Researcher: The target is small ribosomal subunit protein bS16 from Blochmanniella floridana: MVRIRLARGGCKKSPFYYIVVTDSRNSRDGRFIERIGFFNPVELDIKKRLRVNLDRVRYWLSNGAQPSDRVFVLIKWSKNVY

The starting nanobody, numbered sequentially along its chain, is: DVQLQESGGGSVQAGGSLTLSCTASGLTFRNYFLGWYRQAPGKERELIATILSGGNTYYKDSVQGRFIITRDNTGDNTKSTVTLQMNRLKPEDTAVYYCNTESTRTLEDTWGQGTRVTVSS

Backbone model:
Amino acid sequence: MVRIRLARGGCKKSPFYYIVVTDSRNSRDGRFIERIGFFNPVELDIKKRLRVNLDRVRYWLSNGAQPSDRVFVLIKWSKNVY
Amino acid sequence: DVQLQESGGGSVQAGGSLTLSCTASGLTFRNYFLGWYRQAPGKERELIATILSGGNTYYKDSVQGRFIITRDNTGDNTKSTVTLQMNRLKPEDTAVYYCNTESTRTLEDTWGQGTRVTVSS
Repeated sequence: MVRIRLARGGCKKSPFYYIVVTDSRNSRDGRFIERIGFFNPVELDIKKRLRVNLDRVRYWLSNGAQPSDRVFVLIKWSKNVY
Repeated sequence: DVQLQESGGGSVQAGGSLTLSCTASGLTFRNYFLGWYRQAPGKERELIATILSGGNTYYKDSVQGRFIITRDNTGDNTKSTVTLQMNRLKPEDTAVYYCNTESTRTLEDTWGQGTRVTVSS
């Protein structure tokens, strides 16, 4: 099953999340198919805090990818924040 | 077909409370999101509260702590009632409030007709 989820990145002092497309059949190695955005919760500049490539989201959704709850909320809010 | 209908709008003095209601029908598992938008005169429509089918909620900062979104999926998976409890209302909350869902497959939005809320000082 193809999923869209958050993957923790950044350093230990500064949490940072990539929004990634993964295939759940491939184990939990942290591997992913594609990075389609990011979410930096500690970023002060709202324009730099969240970025989602909506064209890639639409592509993967049309191919049956399932976003996690948190990813879906981020997608929705990215359409309305900037 | 998804259909949304809002009710509960009206006029209230600042500091007062209102409860908006939205009845949704024709939902599928792809309508994971239900939420409320509002549009003040001369402003763009803005998302203010969301609730997912699992019950998780998210709020815009300007309404956090004053507005409460709840969802009741009694009986039929294709229907839902969503409420927005609005407390400590301010004149800047004056707007037309819209119920909304979005397909998780296409990101296509479906809107209600809107319900007007007026908050007088």

Modeller: All structures and outcomes here are computed by a prediction model, with no experimental check.

Researcher: The first step is E102→W in the binder's CDR3, where glutamate forms salt bridges with the target's K76 and K79. What happens?

Modeller: Predicted binding is weaker, and the variant has no reliable pose. Tryptophan removes the charge and adds a large ring, which may be hard to accommodate beside those lysines. We keep the starting design.

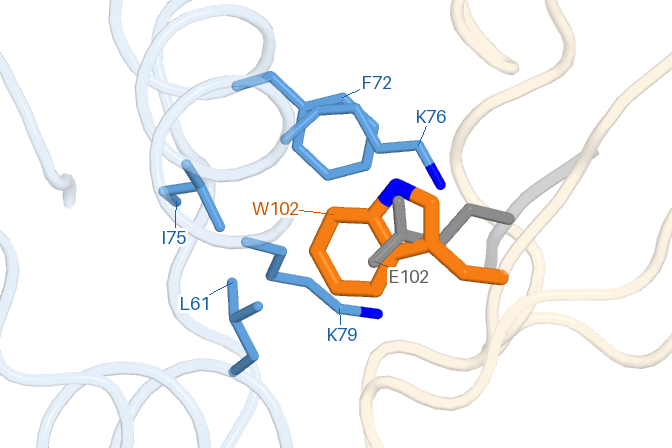
E102→W near target residues F72, K76 and K79, with the old side chain gray, the new one orange and the target's residues blue. Only one of the repeated predictions is pictured each time, with dashes for its possible hydrogen bonds; a bond that most other predictions lack is treated as absent in the text.

Researcher: What about T50→S in CDR2 with R105→Y in CDR3? T50 only grazes the target's W77, and R105 its L61 and S62.

Modeller: The pair ranks lower and is dropped. The binder cannot be placed with confidence, and such faint original contacts don't reveal which mutation is responsible.

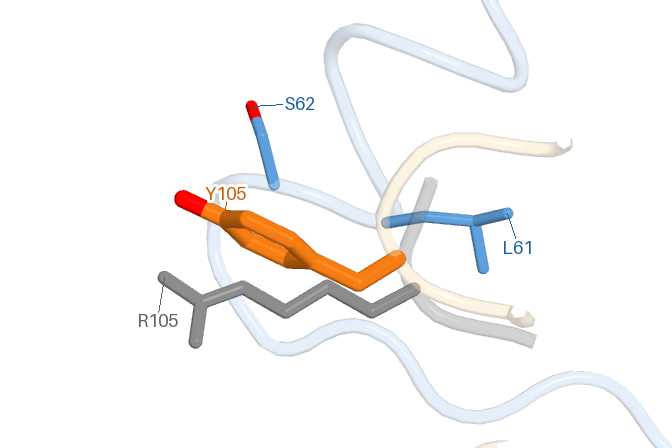
R105→Y beside target residues L61 and S62.

Researcher: Next is Y58→M in CDR2, where tyrosine rests against the target's V73.

Modeller: That is predicted to boost binding greatly, making this the best design so far. Methionine lies against the target's L74 and W77, and its flexible, nonpolar chain probably fits this helical surface better than a rigid ring. Binder T50 gains a hydrogen bond to W77, and binder D61 a salt bridge to the target's R49. Binder L107 trades target I75 for F72, while binder D109 loses its bridge to K79.

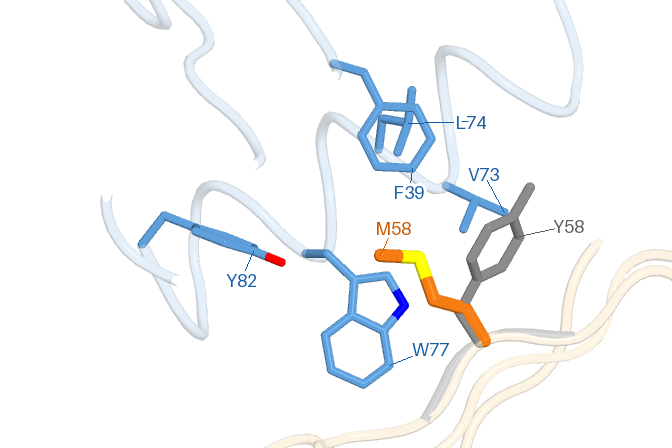
Y58→M near target residues V73, L74 and W77, with the old binder laid onto the new pose.

Researcher: With M58 in place, what of Y32→L in CDR1 plus E102→K? Y32 touches and hydrogen-bonds to the target's D69, while E102 meets its F72 and pairs with K76 and K79.

Modeller: The predicted complex is strongly destabilized, with no dependable pose. A lysine facing the target's lysines suggests repulsion, but leucine also removes a hydrogen-bonding group, and the effects can't be separated.

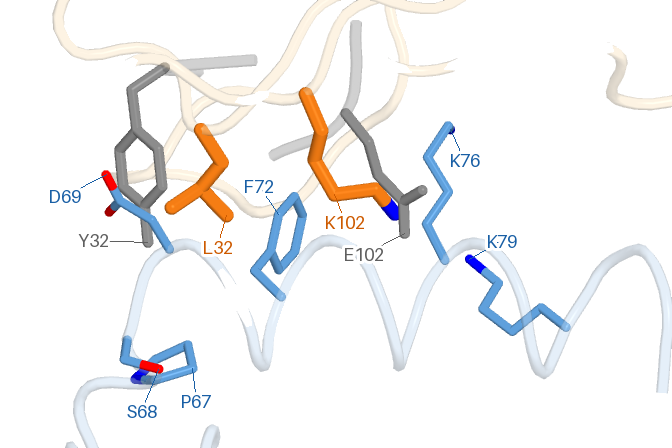
E102→K and Y32→L near target residues D69, K76 and K79, with the variant laid onto the earlier design's pose.

Researcher: And E102→W on the M58 design, replacing that same glutamate beside the target's F72, K76 and K79?

Modeller: It ranks far below the best design so far. Again no convincing pose emerges, so tryptophan seems to suit this site in neither background.

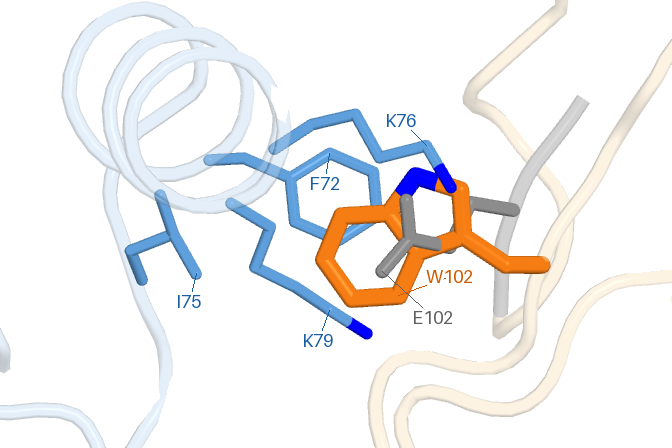
E102→W beside target residues F72, I75, K76 and K79.

Researcher: Then comes Y32→N with T50→V. Y32 touches and hydrogen-bonds to the target's D69, and T50 does likewise with W77.

Modeller: This variant is predicted to bind more weakly. Asparagine keeps the hydrogen bond but not the packing, while valine, lacking a hydroxyl, leaves W77 for the target's V73. Either loss could contribute, and neither mutation is kept.

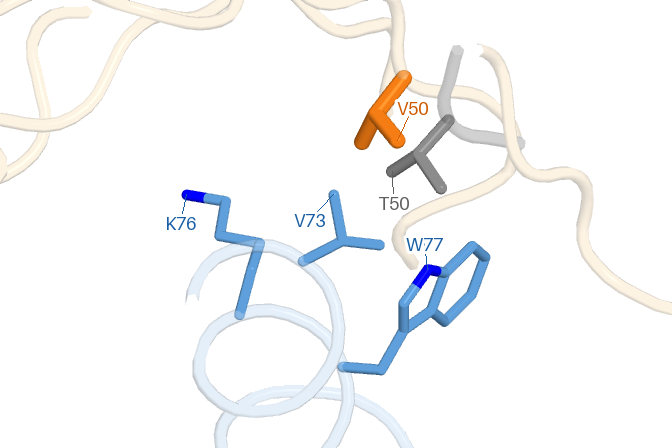
T50→V near target residues V73, K76 and W77.

Researcher: How about Y32→I with N100→D in CDR3? Y32 still engages the target's D69, and N100 hydrogen-bonds to its K76.

Modeller: The ranking is about the same, so the best design so far stands. Isoleucine touches the target's D69 and F72 without a hydrogen bond, and aspartate makes a salt bridge to K76. The changes may offset each other, or each may matter little.

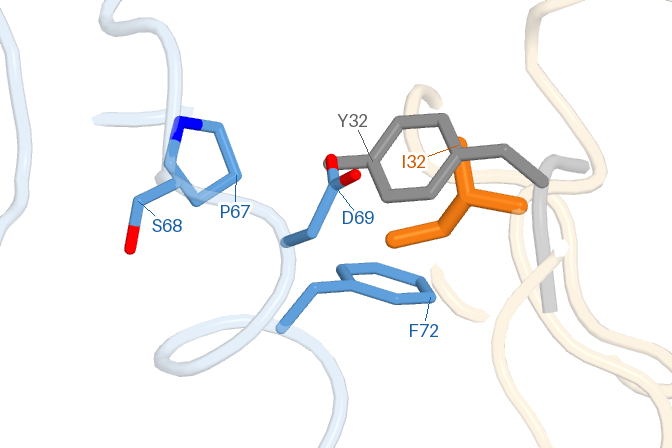
Y32→I near target residues P67, D69 and F72.

Researcher: What do L52→G in CDR2 and T104→I in CDR3 do? L52 lies against the target's D69, R70 and V73, and T104 against its F72.

Modeller: Together they are predicted to stabilize the complex, and both are carried forward. Glycine only brushes V73, while isoleucine keeps F72 and reaches the target's loop residue P67. Binder Y32 leaves D69 altogether. Extra nonpolar contact or a freer CDR2 could explain the gain.

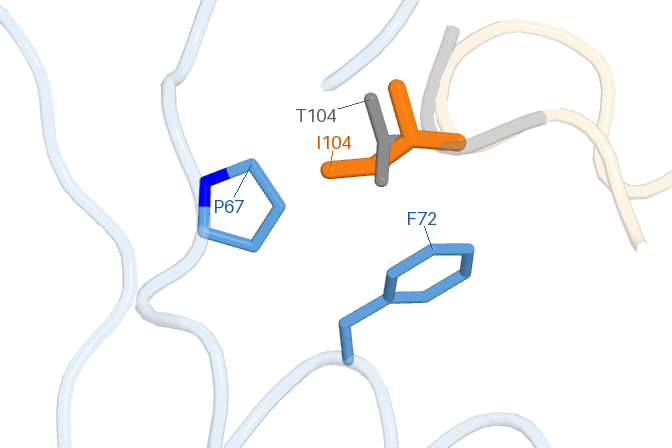
T104→I beside target residues P67 and F72.

Researcher: Now F33→Q in CDR1 with I104→W. F33 contacts the target's F72 and K76, and I104 its P67 and F72.

Modeller: Predicted binding is essentially unchanged, and neither is adopted. Glutamine hydrogen-bonds to the backbone of F72 and adds target V73, while tryptophan spreads onto target L61 and Q66. There seems to be room for a large ring at 104, but the wider contact brings no net gain.

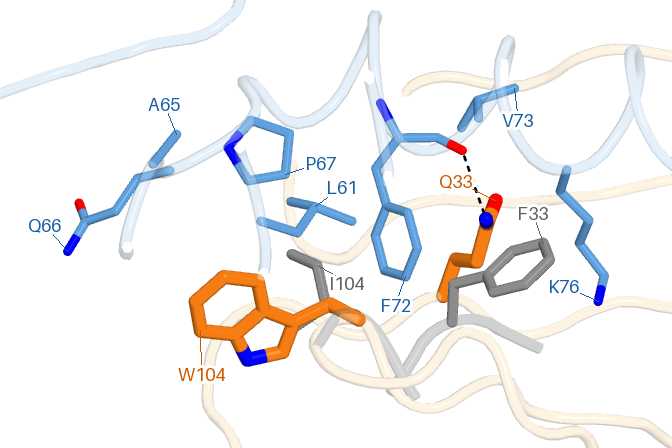
I104→W and F33→Q near target residues L61, Q66, P67, F72 and K76.

Researcher: What about E102→A? The glutamate lies against the target's F72 and K76, with salt bridges to K76 and K79.

Modeller: It ranks about level, so E102 stays. Alanine retains only contact with K76, while binder Y32 and L107 pick up F72 and binder S53 gains a backbone hydrogen bond to D69. The salt bridges therefore look dispensable here. Bulk or positive charge, more than loss of the acid, probably explains the earlier results at 102.

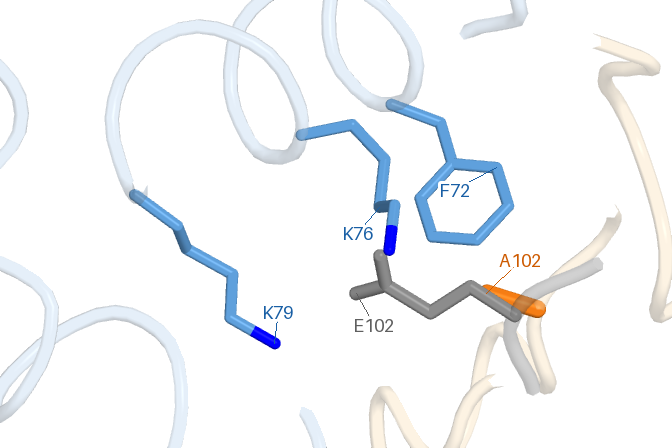
E102→A beside target residues F72, K76 and K79.

Researcher: Next is G54→K in CDR2, at a glycine that hardly reaches the target's D69.

Modeller: There is no appreciable change in predicted binding, and glycine is retained. Lysine touches D69 and hydrogen-bonds to it through the backbone, with binder S53 and N56 also gaining hydrogen bonds there. Despite the opposite charges, no salt bridge appears.

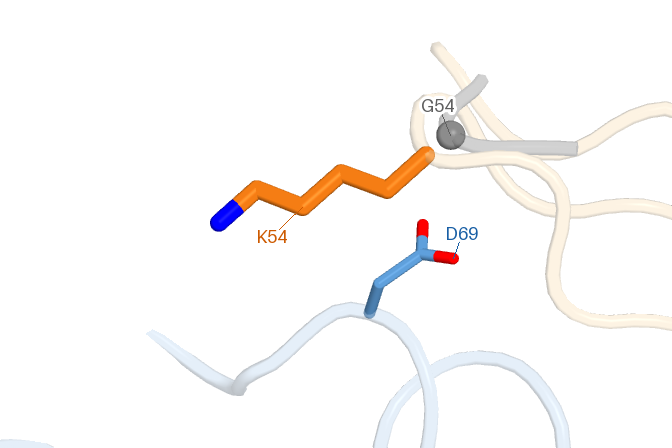
G54→K beside target residue D69.

Researcher: And G54→V with Y59→P, both in CDR2? G54 is at the fringe of the target's D69, and Y59 at the fringe of W77.

Modeller: The pair is predicted to diminish binding sharply. The contacts don't explain it: valine engages D69 much as lysine does, and proline still just grazes W77. Proline might distort the backbone next to binder M58, though branched valine could also strain a glycine site.

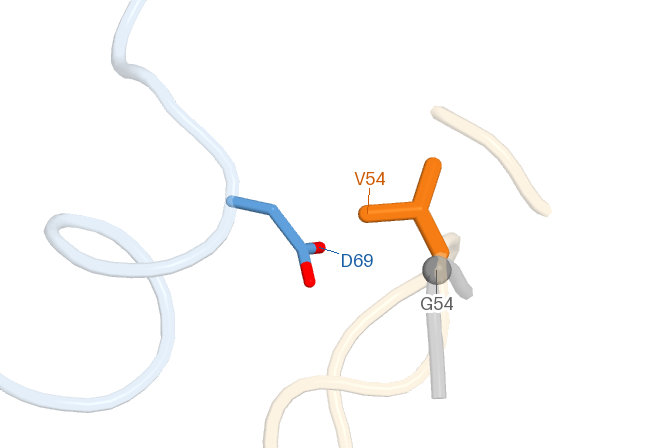
G54→V beside target residue D69.

Researcher: What of F33→G with N56→S in CDR2? F33 rests on the target's F72 and K76, while N56 only skims its D69 and R70.

Modeller: This ranks higher and becomes the best design so far. Glycine almost loses F72, but serine nestles against D69 and R70, hydrogen-bonding to D69 through both side chain and backbone. The backbones of binder S53 and G54 also bond to D69. Smaller residues may let the loop settle closer, though neither mutation can be credited alone.

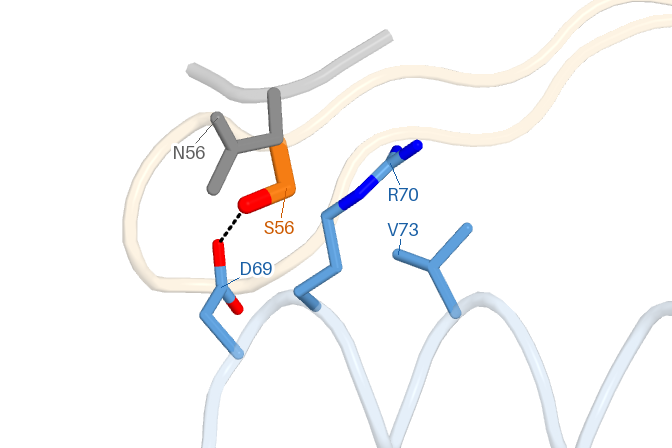
N56→S near target residues D69, R70 and V73.

Researcher: Then S53→D in CDR2, where the serine's backbone hydrogen-bonds to the target's D69?

Modeller: The ranking hardly moves, and serine stays. Aspartate keeps the same bond, which needs no particular side chain. That may be why an acid is tolerated so near another.

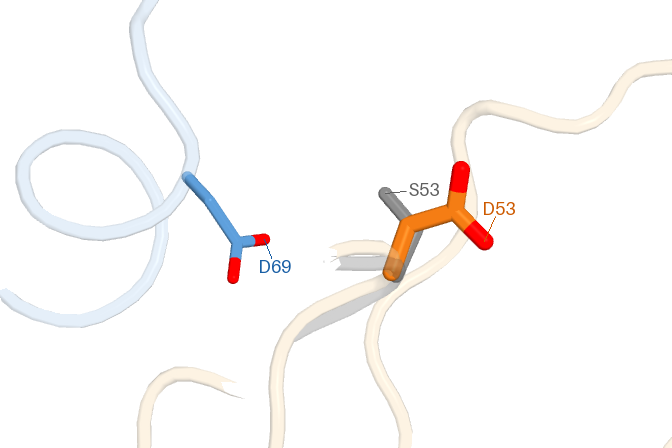
S53→D beside target residue D69.

Researcher: Consider N100→D with L107→Y in CDR3. N100 hydrogen-bonds to the target's K76. L107 sits against its R58, L61 and I75, with a backbone hydrogen bond to K79.

Modeller: Predicted binding weakens. Aspartate again pairs with K76, but tyrosine touches only K79, and binder D109 loses the K79 bridge it had regained. Since D100 appeared earlier in a neutral pair, a poor fit of the ring is the likelier cause, though that isn't isolated.

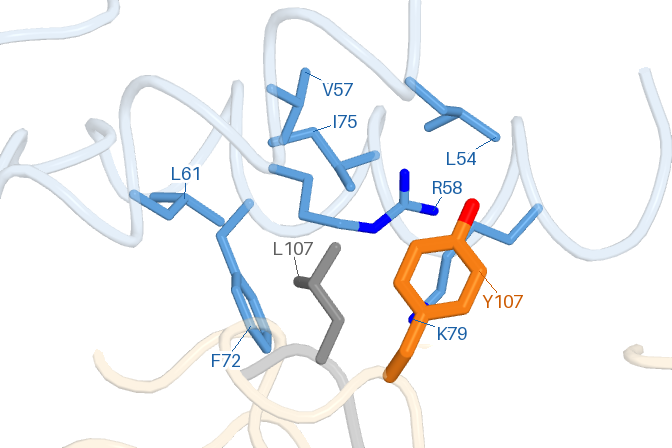
L107→Y near target residues R58, L61, I75 and K79.

Researcher: What about L107→Q alone, replacing the leucine that meets the target's R58, L61, I75 and K79?

Modeller: It is predicted to bind about as tightly, and L107 remains. Glutamine touches only L61, and the bridge from binder D109 to K79 disappears here too. Leucine's full set of contacts seems unnecessary, at least when a flexible chain of similar size replaces it.

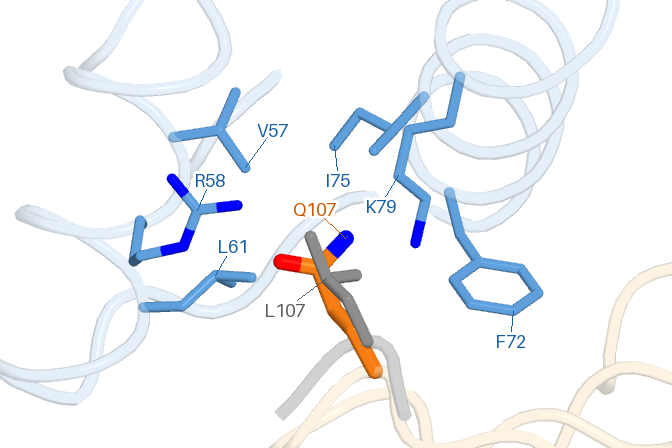
L107→Q near target residues R58, L61, I75 and K79.

Researcher: Next is T50→F. The threonine now touches the target's K76 and W77 and hydrogen-bonds to W77.

Modeller: The mutation is predicted to boost binding, and it is kept. Phenylalanine gives up the hydrogen bond and lies across the target's F72, V73 and K76. The ring may fill space opened by the glycines at binder positions 33 and 52. Serine and valine, tried earlier in pairs, offer much less nonpolar surface.

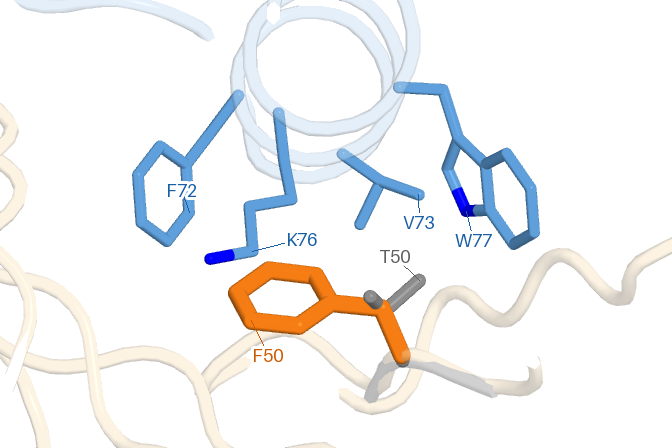
T50→F among target residues F72, V73, K76 and W77.

Researcher: And I104→V with L107→V? I104 contacts the target's P67 and F72, while L107 meets its R58, L61 and I75 and bonds to K79.

Modeller: That variant ranks lower. V104 keeps the same partners, but V107 retains only the backbone bond to K79, and binder R105 loses a hydrogen bond to the backbone of target A65. The shorter side chains may leave CDR3 less well seated.

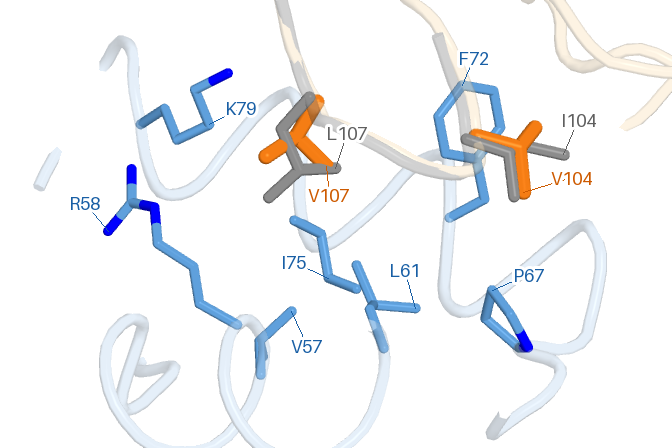
L107→V and I104→V near target residues R58, L61, P67, F72 and I75.

Researcher: Which design is best overall?

Modeller: The one carrying F33→G, T50→F, L52→G, N56→S, Y58→M and T104→I. It ranks far above the start, with a confidently predicted interface.

Its sequence is: DVQLQESGGGSVQAGGSLTLSCTASGLTFRNYGLGWYRQAPGKERELIAFIGSGGSTMYKDSVQGRFIITRDNTGDNTKSTVTLQMNRLKPEDTAVYYCNTESIRTLEDTWGQGTRVTVSS

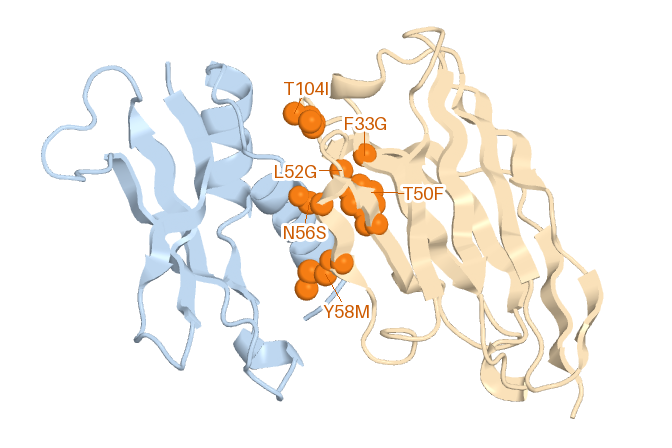
The whole final complex, with the target pale blue, the binder pale orange and the side chains that differ from the start as orange spheres.

Researcher: What does this target want from a binder?

Modeller: The predictions favor nonpolar cover for the target's helix from F72 to W77. The clearest gains come from methionine at binder position 58, finally against target F39, L74 and W77, and phenylalanine at 50, against F72, V73 and K76. Framework residues Y37 and L47 extend that cover to target N80.

Small residues at binder positions 33, 52 and 56 are favored, as is isoleucine at 104, though each arrived in a pair. They accompany a CDR2 that holds the target's D69 and R70 largely through backbone hydrogen bonds.

Binder N100, E102 and D109 give the target's K76 and K79 polar or acidic partners, although alanine is tolerated at 102. Binder D61 pairs with target R49, and leucine or glutamine suits position 107.

The predictions argue most clearly against tryptophan at 102. Lysine there, proline at 59, and tyrosine or valine at 107 also look best avoided, though each appears only alongside another mutation.